The starting design is a 123-residue nanobody directed against a TerB family tellurite resistance protein from Cryomorphaceae. All structures and effects on binding described here are computational predictions, not experimental measurements.

Target sequence, which may represent one domain of the protein: MEATLSKDTVALIDKLKSLVEKKGIVKDDVVKLLTELRPHFIEQKEPLITRVTRLTAEYIDDKGTFDINLLAEEDEEGNIDQDIDMNSEDSFNDVKENFLYLLDLFAHPENSVNKEELQRIKAIYLDRDMF

Starting nanobody: QVQLVESGGGLAKPGGSLRLSCVATGTGFNILFMGWYRQAPGKDRELVAEIFINGTLEYADSVKGRFTISRDDAKNAVYLQMSDLKSEDTAVYYCNIEATPYSSSYGLGRDYWGQGTRVTVSS

This is the structural model for those sequences.
Amino acid sequence: MEATLSKDTVALIDKLKSLVEKKGIVKDDVVKLLTELRPHFIEQKEPLITRVTRLTAEYIDDKGTFDINLLAEEDEEGNIDQDIDMNSEDSFNDVKENFLYLLDLFAHPENSVNKEELQRIKAIYLDRDMF
Amino acid sequence: QVQLVESGGGLAKPGGSLRLSCVATGTGFNILFMGWYRQAPGKDRELVAEIFINGTLEYADSVKGRFTISRDDAKNAVYLQMSDLKSEDTAVYYCNIEATPYSSSYGLGRDYWGQGTRVTVSS
């Protein structure tokens, strides 16, 4: 049981995926579902996902969208552009794709590669935090 | 209002030890995460260790077996025992907590950061 998520947790993740697939990032709806989801991760003793879920909700509540390019690739100079170009025609689909990628990481906490990705994503949020 | 008071940094020789302390002052909140990050010159801030309210631990691979994190919830304190120090451990170390005020909207916590304490490891 601790290696896999509860049925209630999976159902909430699926509900959030469906909302985002249909409507994109609707700020208050997404923040509400992330906040509802977080206690389930606490109960399942998933501290990294618990932290990233809060940081994600805080980011979307503040910014109104998810303009972080988690799927960005390193360019030839070794640089990574972590921002989605919100002026692009593709921005709506890029936002959805990146957020759904994050939800897939939440859905598989037993995968060590996913944990490494969640650590990286946490670092992205914390680097953007204002001191 | 939460404030963090850090202590314990300084100069050490390779193979030496230091103990960092951080105390969160204030009332009306629960502390979920307590931990330590570090930032070396010219590098991004990185996790060193963190401890969840249920005792679950996370360590950076580079410090496993050498550093030990602990928390004392009666004192709202977190500690980092650093042993077998290496020159690459040289950095400013920052205490970090997630604290949730009893009255917070959505029940979401916030990150609080200490001022940083310098650790220098040199021969």

Residues are numbered sequentially along each chain, without an antibody numbering scheme. The nanobody sits against a largely helical surface bearing several positive charges. In its CDR3, Glu98 forms salt bridges with target Arg38 and Arg54, Asp111 pairs with target Arg51 and Arg54, and Asn96 hydrogen-bonds to Arg51. From CDR2, Glu50 bridges target Arg51 and Lys122.

Nonpolar contacts surround these charges. Binder Phe33, Phe52 and Thr56 gather around target Pro47, while Tyr106 and Leu108 rest on target Val31 and Arg54, respectively. In the framework, Tyr37 meets target Leu126 and Arg45 meets target Phe131. Some like charges also lie close together: binder Asp44 is near target Asp127, and binder Asp111 is near target Glu58 and Asp129.

Each trial modifies the incumbent, the best design so far, and is judged against it.

## Trial 1: T56A/E98G

The pair T56A/E98G, in CDR2 and CDR3, is predicted to be deleterious. In the incumbent, Thr56 packs against target Pro47, and Glu98 pairs with target Arg38 and Arg54. The variant has no reliable docked position, so its contacts cannot be assigned. Glycine removes a carboxylate serving two arginines, which is a plausible cost, but alanine also offers Pro47 less surface. The trial cannot separate these effects.

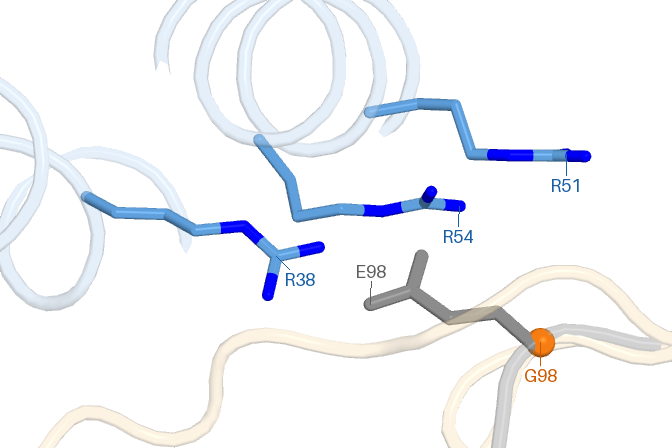
E98G near target Arg38, Arg51 and Arg54, with the variant overlaid on the earlier pose, the old side chain in gray, the new in orange and target residues in blue. These views use one predicted model apiece and draw its polar contacts as dashes; the text follows the consensus of the predictions, so the two can differ.

## Trial 2: S104G

S104G, in CDR3, is predicted to be neutral. Neither serine nor glycine makes a persistent contact with the target, so the lost hydroxyl apparently has little to do at the interface. The starting design remains the incumbent.

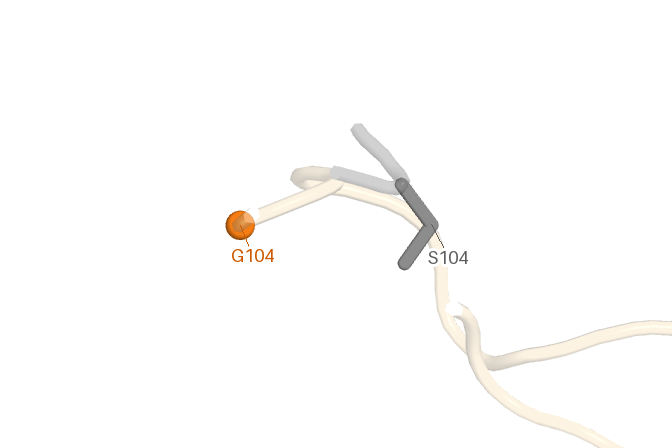
S104G, with the old binder overlaid on the new pose and no target residue near enough to be drawn.

## Trial 3: E50R

The CDR2 change E50R is inferior by the score. Glu50 forms salt bridges with target Arg51 and Lys122, whereas the arginine variant cannot be placed with confidence. Reversing the charge would put a positive group beside two others, probably replacing attraction with repulsion.

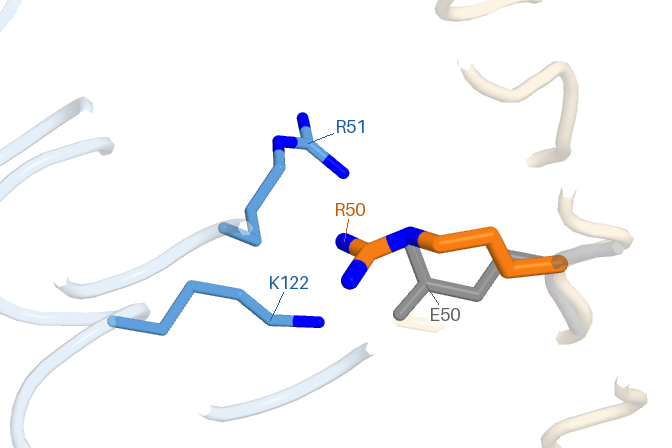
E50R beside target Arg51 and Lys122, with the variant overlaid on the earlier pose.

## Trial 4: F33Y/D111S

Combining F33Y in CDR1 with D111S in CDR3 is predicted to be deleterious. Phe33 lies against target Pro47 and Arg51, and Asp111 pairs with Arg51 and Arg54; the variant yields no dependable pose. Serine would relieve the repulsion from target Glu58 and Asp129, but only by giving up both salt bridges. Tyrosine meanwhile adds a polar group to a packed ring. Either change could be responsible.

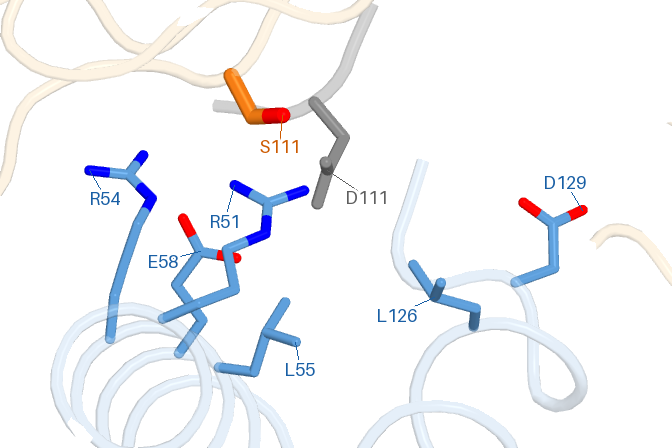
D111S among target Arg51, Arg54, Leu55, Glu58, Leu126 and Asp129.

## Trial 5: T56V

With T56V in CDR2, the design is far superior by the score. Valine packs against target Pro47 just as threonine does. The two side chains have nearly the same branched shape, but valine carries a methyl in place of the hydroxyl, which probably makes it a better partner for the nonpolar proline ring.

New packing also appears elsewhere: binder Leu32 meets target Ile42, binder Asn54 meets target Lys45, and binder Tyr37 meets target Phe131. The benefit may therefore reflect better seating of the whole nanobody. T56V is carried forward in the new incumbent.

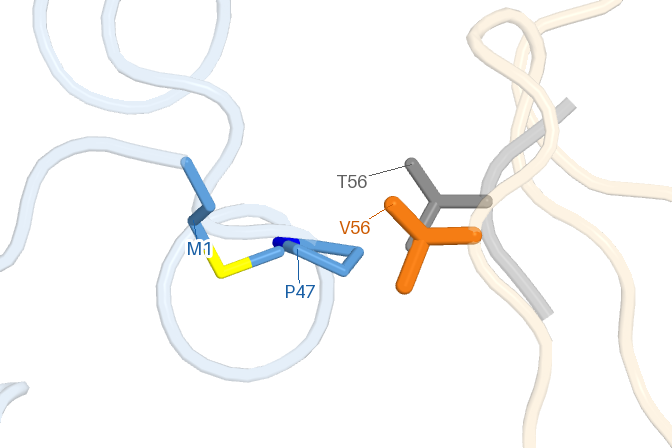
T56V with target Pro47 and Met1.

## Trial 6: F52R/L108Y

F52R in CDR2, together with L108Y in CDR3, is predicted to be strongly deleterious. In the incumbent, Phe52 rests on target Pro47 and Leu108 now rests on target Thr35. No convincing pose emerges for the variant. Arginine trades an aromatic ring for a positive charge on an already basic surface, and tyrosine demands more room than leucine, but their contributions cannot be distinguished.

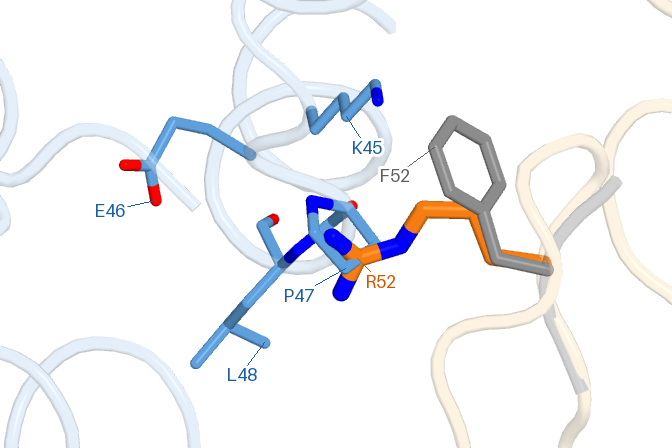
F52R near target Lys45, Glu46, Pro47 and Leu48, with the variant overlaid on the earlier pose.

## Trial 7: D111E

D111E, in CDR3, is inferior by the score. Glutamate preserves the salt bridges to target Arg51 and Arg54, but packs against Arg54 where aspartate packs against target Phe131. The nanobody shifts. Binder Tyr37 gains a hydrogen bond to Arg51 but leaves Phe131, and binder Phe33 leaves target Pro47. New packing by binder Phe52 and Tyr106 does not make up the difference.

The extra methylene may allow the same charge pairing only at the expense of the surrounding fit. Even a conservative substitution can move an interface.

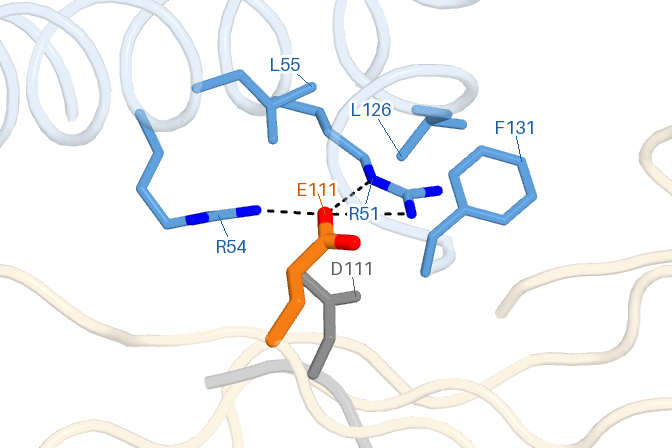
D111E among target Arg51, Arg54, Leu55, Leu126 and Phe131.

## Trial 8: Y106H

The CDR3 change Y106H is predicted to be strongly deleterious. Tyr106 only grazes target Thr35 in the incumbent, while histidine packs against target Val31. Binder Phe52 gains contact with target Thr50, but the contacts of binder Tyr37 with target Phe131 and binder Asn54 with target Lys45 disappear. These distant losses may contribute, although the local contacts do not explain so large a penalty.

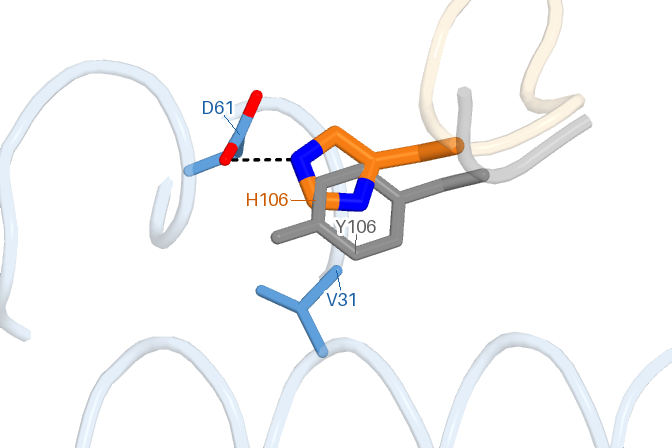
Y106H near target Val31 and Asp61, with the old binder overlaid on the new pose.

## Trial 9: E50Y/V56I

Two CDR2 changes, E50Y/V56I, give a design that is inferior by the score. Tyr50 hydrogen-bonds to target Arg51 and packs against it, but cannot reproduce the salt bridges of glutamate to Arg51 and Lys122. The larger Ile56 lies against target Lys45 instead of Pro47. Binder Tyr37 and Asn54 again lose their contacts with Phe131 and Lys45, while binder Arg45 and Tyr106 gain packing elsewhere. Lost charge pairing and displacement from Pro47 are both plausible causes.

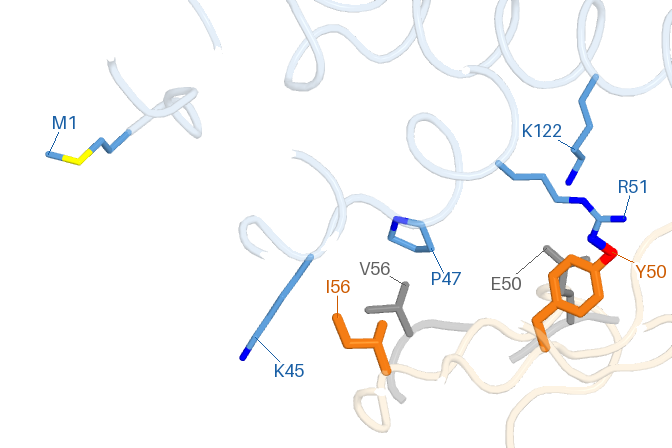
E50Y/V56I with target Met1, Lys45, Pro47, Arg51 and Lys122.

## Trial 10: L32W/F33Y

In CDR1, L32W/F33Y is predicted to be strongly deleterious. Leu32 packs against target Ile42, but tryptophan finds no stable partner. Phe33 spans target Pro47, Thr50 and Arg51, whereas tyrosine engages only Arg51, through packing and a hydrogen bond.

The pose shifts, bringing binder Asp111 near the like charge of target Glu58 and breaking the contacts of binder Tyr37 with Phe131 and Asn54 with Lys45. Together, the larger rings seem to fit poorly, though neither is tested alone.

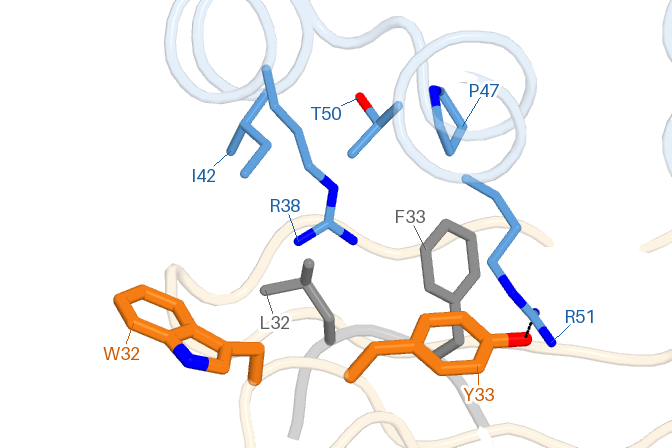
L32W/F33Y with target Arg38, Ile42, Pro47, Thr50 and Arg51.

## Trial 11: E50Q

E50Q, in CDR2, is predicted to be deleterious. Glutamine retains a hydrogen bond to target Arg51, but the salt bridges to Arg51 and Lys122 are gone. Binder Tyr37 also loses target Leu126, and new hydrogen bonds from binder Asn54 to the backbone of target Ile42 and from binder Tyr106 to target Asp28 do not compensate.

Because glutamine is close to glutamate in size and shape, this trial largely isolates charge. Along with the arginine and tyrosine variants, it suggests that position 50 needs a negative side chain.

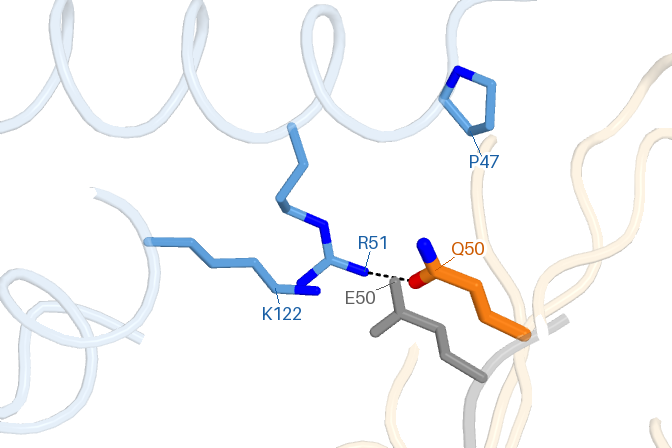
E50Q with target Pro47, Arg51 and Lys122.

## Trial 12: L108S

By the score, the CDR3 change L108S is roughly neutral. Leucine packs against target Thr35, while serine only brushes target Arg38 and Arg54. The leucine contact thus appears dispensable, showing that a side chain can touch the target without contributing much. The incumbent is kept.

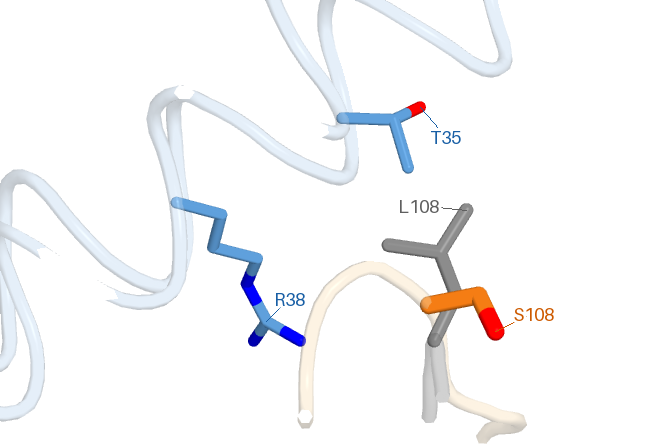
L108S near target Thr35 and Arg38.

## Trial 13: F33W/G109A

F33W in CDR1, paired with G109A in CDR3, is far inferior by the score. Tryptophan keeps the contacts with target Pro47 and Arg51 but loses Thr50. Gly109 lightly touches target Arg38, Arg54 and Glu58, and alanine stays similarly close to the two arginines.

All three contacts gained with T56V, made by binder Leu32, Tyr37 and Asn54, disappear. The larger ring may unseat the nanobody, or alanine may restrict a loop conformation available to glycine.

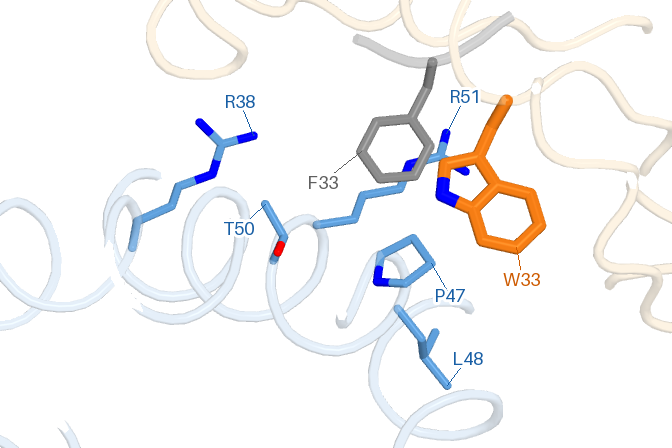
F33W among target Arg38, Pro47, Leu48, Thr50 and Arg51.

## Trial 14: Y106P/L108V

The CDR3 pair Y106P/L108V is predicted to be beneficial. Where Tyr106 only grazes target Thr35, proline packs against target Pro39. Position 108 gives up its packing on Thr35, and the backbone of the new valine hydrogen-bonds to target Arg38.

Proline and valine both restrict backbone conformation, so they may favor a loop shape suited to this helix. The new hydrogen bond does not use the valine side chain, and neither change can be credited separately. Both join T56V in the new incumbent.

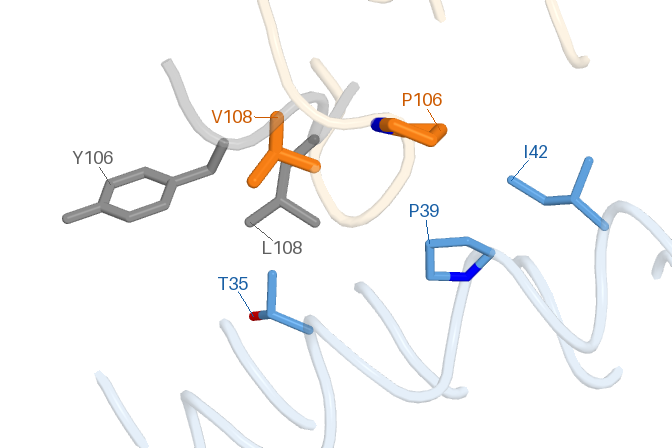
Y106P/L108V near target Thr35, Pro39 and Ile42, with the old binder overlaid on the new pose.

## Trial 15: F52Y/N54R

F52Y/N54R, in CDR2, is predicted to be strongly deleterious. Phe52 packs against target Ile42 and Pro47, but tyrosine keeps only Pro47. Asn54 rests on target Lys45, whereas the arginine replacing it makes no lasting contact, perhaps because the two positive charges repel.

Binder Arg45 and Leu57 gain contacts, but three others vanish: binder Val56 with Pro47, Tyr37 with target Phe131, and the Val108 backbone with target Arg38. The disturbance extends across the interface and cannot be assigned to one change.

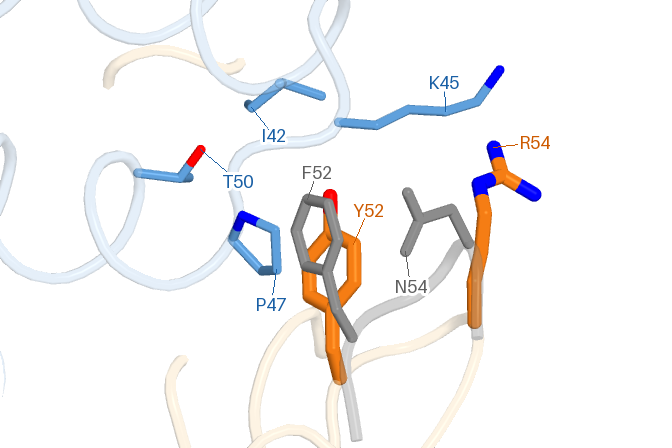
F52Y/N54R with target Ile42, Lys45, Pro47 and Thr50.

## The resulting design

The best design is the incumbent from trial 14, carrying T56V/Y106P/L108V. It is far superior to the start by the score, although its predicted interface is only moderately confident.

Final nanobody: QVQLVESGGGLAKPGGSLRLSCVATGTGFNILFMGWYRQAPGKDRELVAEIFINGVLEYADSVKGRFTISRDDAKNAVYLQMSDLKSEDTAVYYCNIEATPYSSSPGVGRDYWGQGTRVTVSS

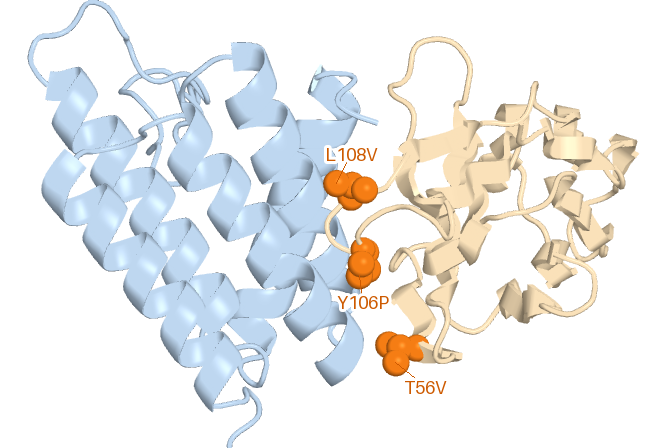
The final complex, with the target in pale blue, the binder in pale orange and the side chains that differ from the start as orange spheres.

## What the predictions favor

The predictions favor acidic side chains facing the target's basic center. Binder Glu50 pairs with target Arg51 and Lys122, Glu98 with Arg38, Arg51 and Arg54, and Asp111 with Arg51 and Arg54. Binder Asn96 adds a hydrogen bond to Arg51, and binder Glu58 engages target Gln119 and Lys122. Single changes support a negative charge at position 50 and the shorter acid at 111; the case for Glu98 rests on its contacts and one paired change.

Around target Ile42 and Pro47, the predictions favor nonpolar side chains of closely matched size: binder Leu32, Phe33, Phe52 and especially Val56. At the other edge, framework Tyr37 and Trp113 cover target Leu126 and Phe131, and most of the inferior variants that still dock lose the contact between Tyr37 and Phe131. In CDR3, Pro106 and Val108 are favored as a pair beside target Pro39 and Arg38, while positions 104 and 108 tolerate smaller residues in the designs tested.

The predictions argue against neutralizing or reversing the charge at binder position 50, lengthening Asp111, or placing histidine at 106. Larger rings at 32, 33 and 52 and arginine at 52 or 54 also look unfavorable, though they appear only in paired changes. Throughout, a new contact is a poor bargain when it comes at the cost of the salt bridges or the packing on either side of them.